Student: A leucine sits on a loop between two strands at this site on our target, an HTH arsR-type domain-containing protein from Verrucomicrobiota.

The target sequence is: MTSITTDRRVEIIKALAHPVRLEIAQSLADGPRCVSDFVEKFGCDMSTVSKHLTLMRKAGWVSCEKKGLQVYYQLSCECLPTFLRCIESIGEDTSACDC

The starting minibinder is: SALAAIADEVLRILQRYLRGIEEGTISVDDAFKNAYRDLMNVVRKNRGYSKKFLRDAMEIAYNRIADKLSEDSREFVDLLLSYTSRKLQ

How are its variants judged?

Tutor: All structures here are modelled, and the effects on binding are predicted from them, not measured.

Student: Binder Leu81, on helix 4, rests against that loop leucine, target Leu69. What does Leu81 to Tyr do?

Tutor: It underperforms in silico, so the start remains the baseline. The tyrosine reaches target Lys66 as well as Leu69, but binder Ser82 loses its hydrogen bonds to target Gln70. The larger ring may shift the helix against the loop.

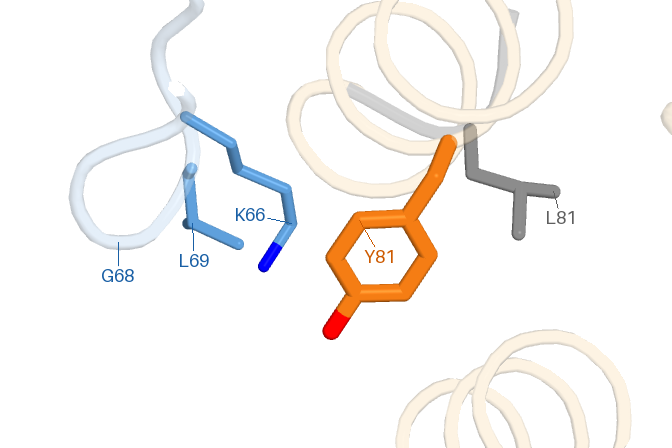
Leu81 to Tyr, with the old side chain overlaid in gray, the new one in orange, and target Lys66, Gly68 and Leu69 in blue. Each close-up shows one of several predicted models, with close polar atoms joined by dashes; the description keeps to bonds found in a majority of the models.

Student: Binder Arg55, on helix 3, only grazes target Leu69. What about Arg55 to Leu?

Tutor: It ranks about level and is not kept. Leucine makes the same marginal contact.

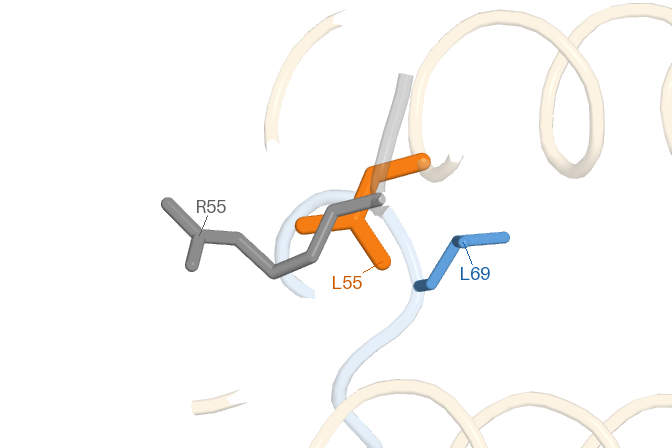
Arg55 to Leu beside target Leu69.

Student: And Glu71 to Asp, where the binder's helix 4 brushes target Arg57?

Tutor: The prediction hardly moves, and Glu71 stays. The shorter aspartate has no stable partner, but there was probably little to lose.

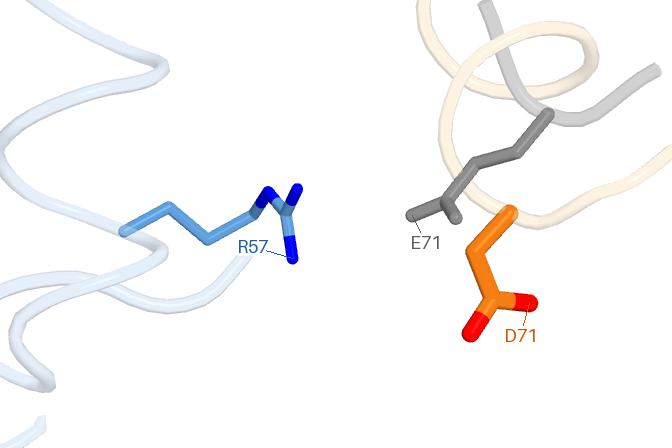
Glu71 to Asp with target Arg57.

Student: Suppose Arg55 to Trp, near target Leu69, comes with Glu75 to Asp. That glutamate hydrogen-bonds to target Thr54.

Tutor: The pair ties with the baseline and is dropped. Tryptophan lies against target Leu69 and Gln70, while aspartate trades the hydrogen bond for a salt bridge to target Arg57. Gains and losses may cancel.

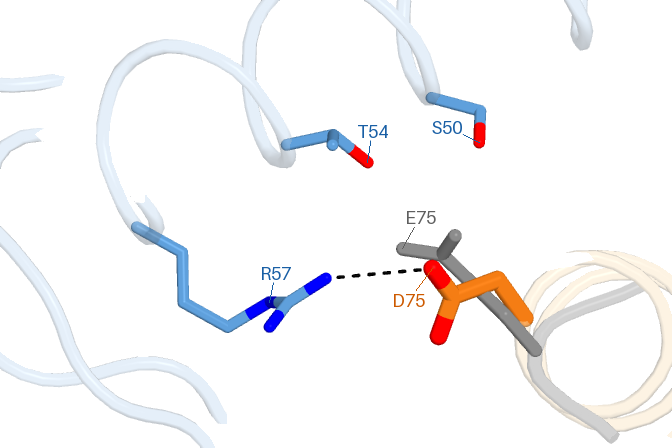
Glu75 to Asp with target Ser50, Thr54 and Arg57.

Student: Binder Leu80 scarcely reaches target Met46. How does Leu80 to Tyr fare?

Tutor: It ranks lower. The variant cannot be placed reliably on the target, so its contacts offer no explanation. Perhaps leucine suits the binder's own packing.

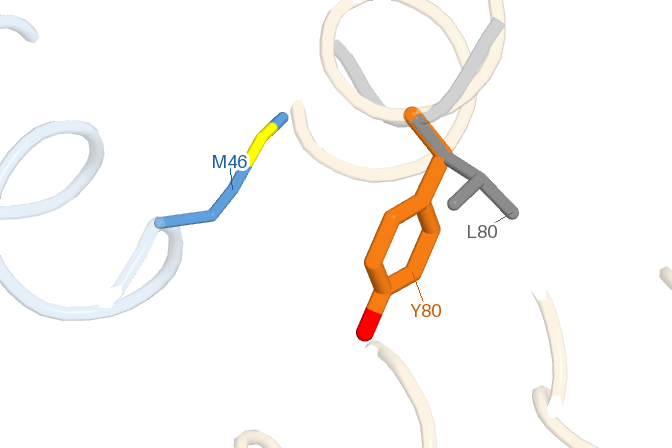
Leu80 to Tyr with target Met46.

Student: On helix 2, binder Phe32 lies against target Met46, Ser47 and Ser50. What about Phe32 to Tyr?

Tutor: This substitution is predicted to boost binding and joins the baseline. The ring keeps the same partners, so the contacts do not show why. A hydroxyl may suit this serine-lined stretch of helix.

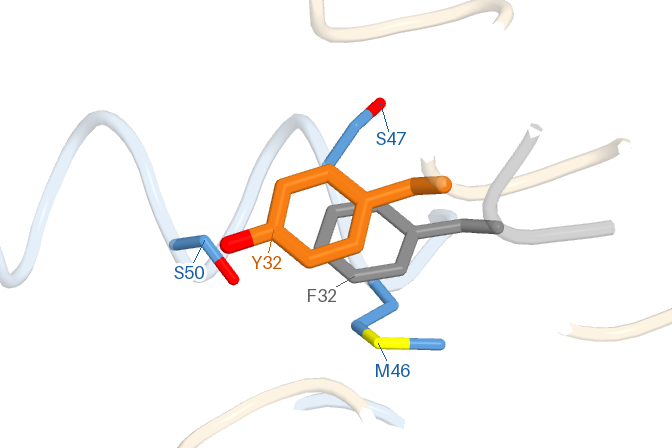
Phe32 to Tyr with target Met46, Ser47 and Ser50.

Student: With Tyr32 in place, what does Arg55 to Leu do at the fringe of target Leu69?

Tutor: It makes no clear difference, and arginine stays. Leucine again just skims the loop.

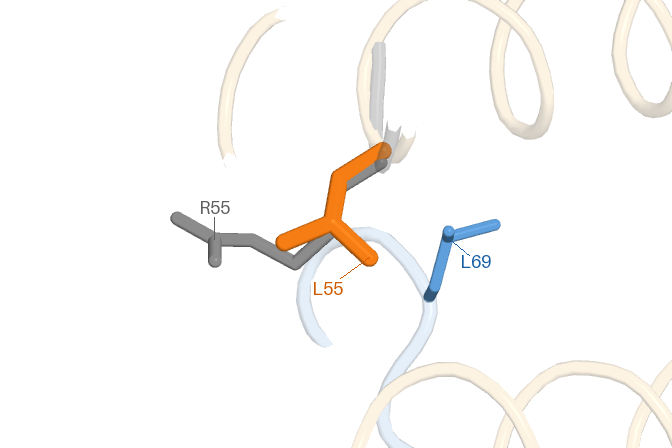
Arg55 to Leu near target Leu69.

Student: Binder Asp78 touches target Lys66 and Val71, and binder Leu79 touches target Ser50 and Tyr73. What about Asp78 to Gly with Leu79 to Phe?

Tutor: The variant scores alongside the baseline and is set aside. Phenylalanine spreads across target Val35, Met46, Val49, Ser50 and Leu53, while glycine nearly loses touch with the strands. Added packing at one position may offset its loss at the other.

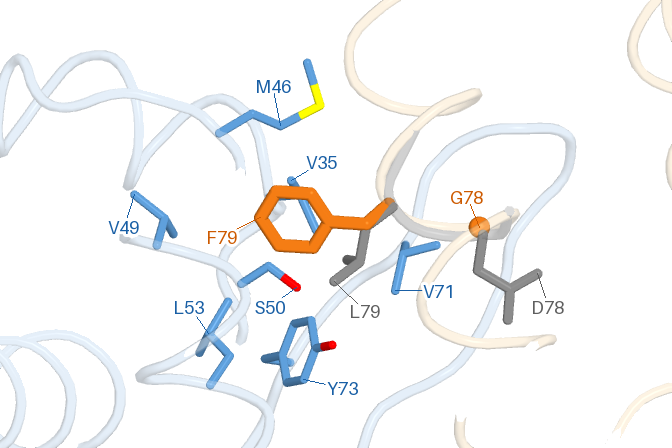
Asp78 to Gly and Leu79 to Phe, with target residues including Val35, Met46, Leu53 and Val71.

Student: Binder Arg86 contacts target Ser36 and forms a salt bridge with target Asp37. What follows from Arg86 to Ser?

Tutor: The predicted effect is neutral, and Arg86 remains. Serine only brushes target Ser36 and Gln70, suggesting that the salt bridge contributes little here.

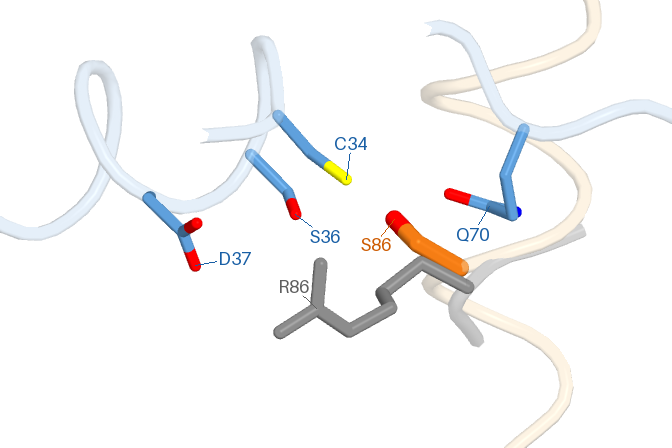
Arg86 to Ser with target Cys34, Ser36, Asp37 and Gln70.

Student: On helix 3, binder Met58 grazes target Leu69, and binder Tyr62 leans on target Lys66. How about Met58 to Tyr with Tyr62 to Trp?

Tutor: They rank about the same and are not kept. Both rings settle against those partners, but binder Leu81 and Ser85 lose touch with target Leu69. The bulk seems merely to redistribute contact.

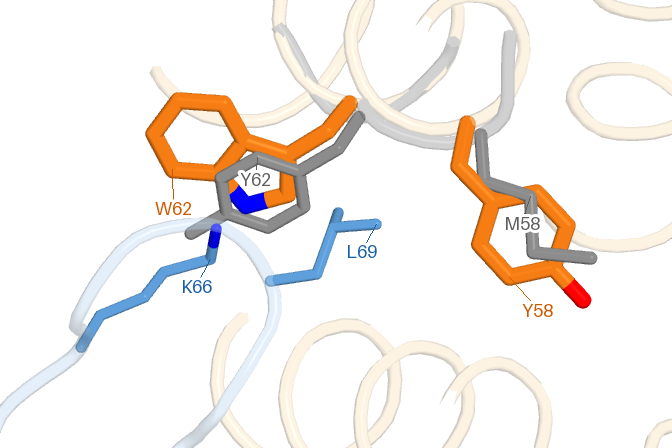
Met58 to Tyr and Tyr62 to Trp with target Lys66 and Leu69.

Student: Binder Ser82 hydrogen-bonds to target Gln70 and the backbone of target Val71. What if Ser82 to Asp accompanies Arg55 to Leu, beside target Leu69?

Tutor: That variant outperforms the baseline in silico, and both substitutions carry forward. Aspartate still touches both partners, though it hydrogen-bonds only to the Val71 backbone. Binder Arg86 leaves target Asp37 and hydrogen-bonds to target Tyr72. Since Arg55 to Leu alone is neutral, Asp82 is the likelier cause, perhaps because a carboxylate accepts a backbone hydrogen bond well.

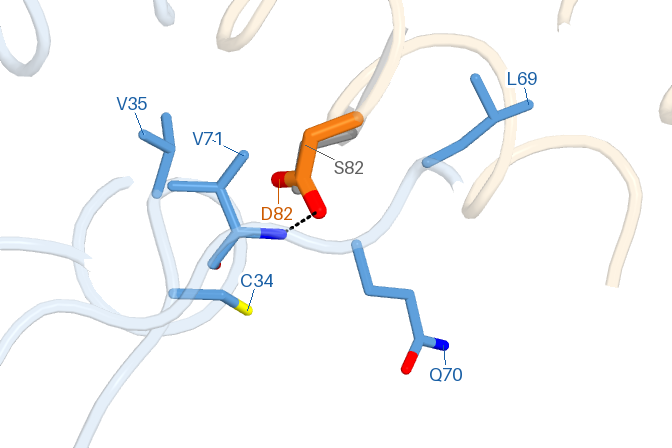
Ser82 to Asp with target residues including Leu69, Gln70 and Val71.

Student: Binder Arg86 now touches target Cys34, Gln70 and Tyr72. What about Arg86 to Ser together with Asp82 to Ser, at target Val71?

Tutor: The pair scores below the baseline. Binder Ser82 regains its bonds to target Gln70, but binder Ser86 loses target Cys34 and Tyr72. This fits a preference for Asp82, though the arginine may also matter more in its new arrangement.

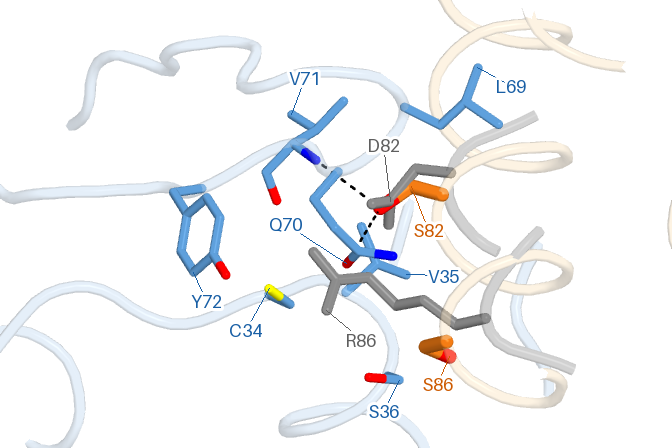
Asp82 to Ser and Arg86 to Ser, with target residues including Cys34, Gln70, Val71 and Tyr72.

Student: Binder Lys33 forms a salt bridge with target Asp45. What happens with Lys33 to Arg plus Arg86 to Glu, next to target Tyr72?

Tutor: The predicted effect is strongly negative. Arg33 preserves the bridge, while Glu86 gives up target Cys34 and Tyr72, touching target Ser36 and hydrogen-bonding to target Gln70. Another negative charge near binder Asp82 and target Asp37 could be unfavorable, but neither substitution is tested alone.

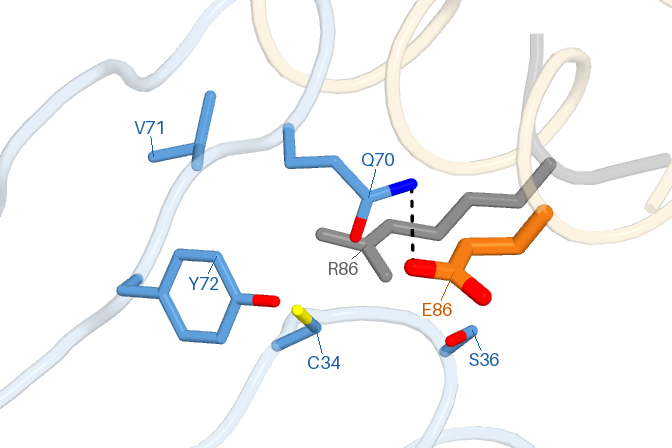
Arg86 to Glu with target residues including Cys34, Ser36, Gln70 and Tyr72.

Student: In this baseline, binder Glu71 has a salt bridge to target Arg57, and binder Ser85 touches target Leu69. What about Glu71 to Leu with Ser85 to Met?

Tutor: Together they are predicted to diminish binding greatly. Methionine reaches target Leu69 and Gln70, but leucine finds no lasting partner, and binder Asp72 and Glu75 also lose contacts with target Arg57. Disrupting that acidic cluster is a plausible cause, although methionine may share the blame.

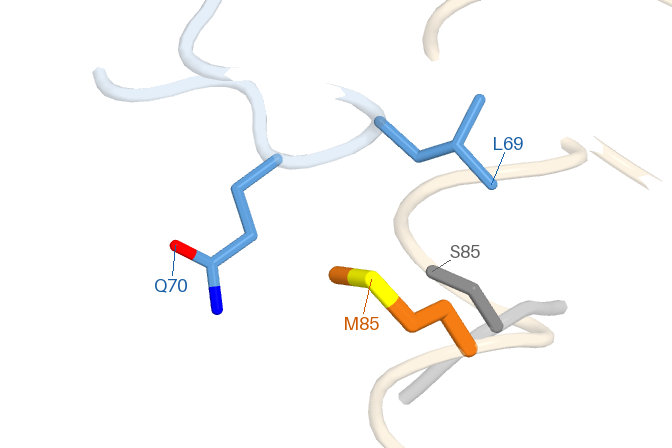
Ser85 to Met with target Leu69 and Gln70.

Student: And Met58 to Phe with Asp78 to Leu? The methionine skims target Leu69, and the aspartate sits against target Lys66.

Tutor: The ranking is essentially unchanged, so neither is kept. Phenylalanine meets target Leu69 and leucine spans target Lys66 and Val71, but the extra nonpolar contact apparently buys little.

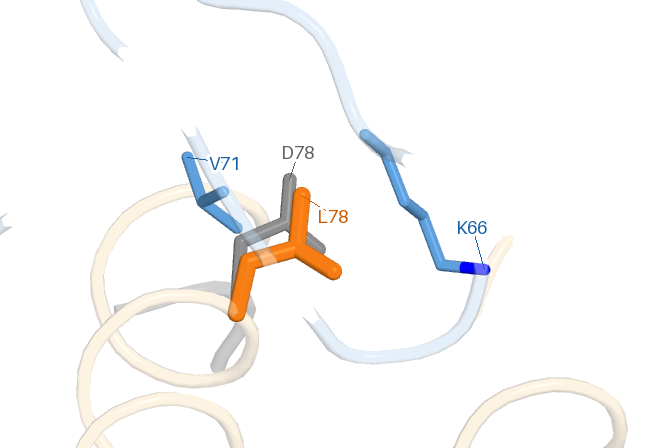
Asp78 to Leu with target Lys66 and Val71.

Student: Binder Val28, on helix 2, has no consistent target contact. What does Val28 to Leu do?

Tutor: It scores on a par with the baseline, and valine stays. Leucine reaches target Lys51, probably too peripheral a contact to matter.

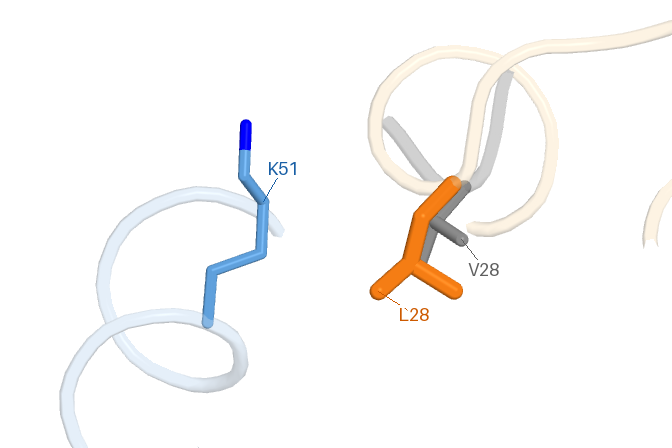
Val28 to Leu with target Lys51.

Student: What about Tyr32 to Phe with Leu80 to Val? The tyrosine covers target Met46, Ser47 and Ser50, while the leucine just reaches Met46.

Tutor: This variant ranks far lower. Phenylalanine retains only target Met46, valine makes no stable contact, and binder Leu79 loses target Val71 and Tyr73. Undoing the tyrosine's earlier gain probably contributes, and valine, which favors helices less than leucine, may add to the cost.

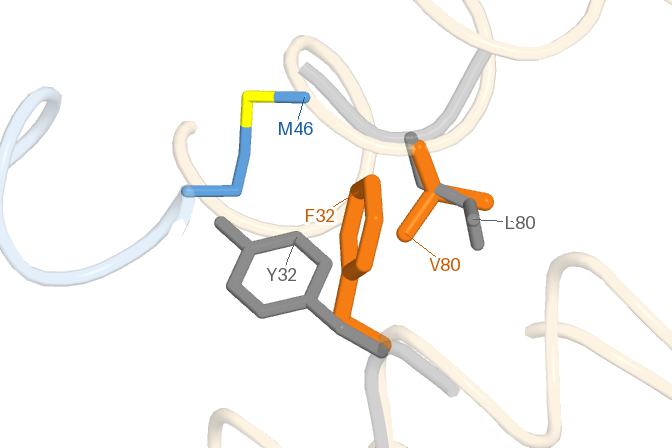
Tyr32 to Phe and Leu80 to Val near target Met46, with the old binder overlaid on the new pose.

Student: Binder Asp78 touches target Lys66, and binder Leu79 meets target Val35, Ser50, Val71 and Tyr73. How does Asp78 to Trp with Leu79 to Asn fare?

Tutor: It ranks higher and becomes the baseline. Tryptophan lies across target Cys64, Glu65, Lys66 and Val71, while asparagine touches target Val35 and hydrogen-bonds to target Tyr73. A broad ring may cover the strands as glycine and leucine cannot, and an amide suits a tyrosine hydroxyl, but the credit belongs to the pair.

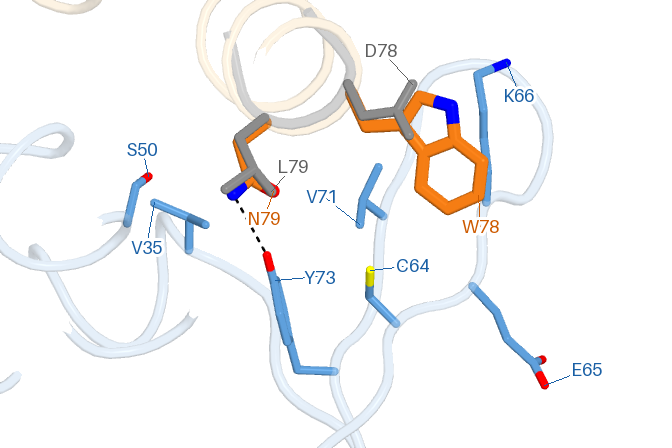
Asp78 to Trp and Leu79 to Asn, with target residues including Val35, Cys64, Lys66, Val71 and Tyr73.

Student: Which design is best overall?

Tutor: That one, which scores far above the start. It carries Phe32 to Tyr, Arg55 to Leu, Asp78 to Trp, Leu79 to Asn and Ser82 to Asp.

Its sequence is: SALAAIADEVLRILQRYLRGIEEGTISVDDAYKNAYRDLMNVVRKNRGYSKKFLLDAMEIAYNRIADKLSEDSREFVWNLLDYTSRKLQ

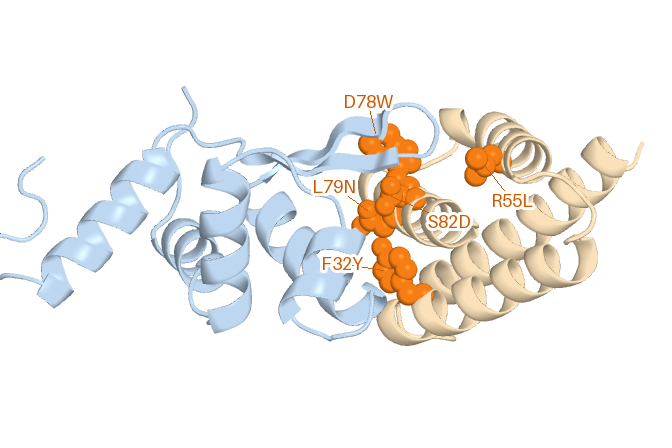
The final complex, with the target in pale blue, the binder in pale orange and side chains that differ from the start as orange spheres.

Student: So what does this target want from a binder?

Tutor: The predictions favor an interface carried mainly by helix 4. There they prefer tryptophan at 78 over the target's strands, paired with asparagine at 79 beside target Tyr73. They also favor aspartate at 82 against the backbone of target Val71, with arginine at 86 reaching target Tyr72, and acidic residues at 71, 72 and 75 around target Arg57. On helix 2, tyrosine at 32 is preferred against target Met46, Ser47 and Ser50.

Larger side chains at binder positions 28, 55, 58 and 62 bring no predicted gain in these variants. Tyrosine at 80 or 81 is disfavored. So, on the evidence of paired substitutions only, are glutamate at 86 with arginine at 33, leucine at 71 with methionine at 85, and valine at 80 with phenylalanine at 32.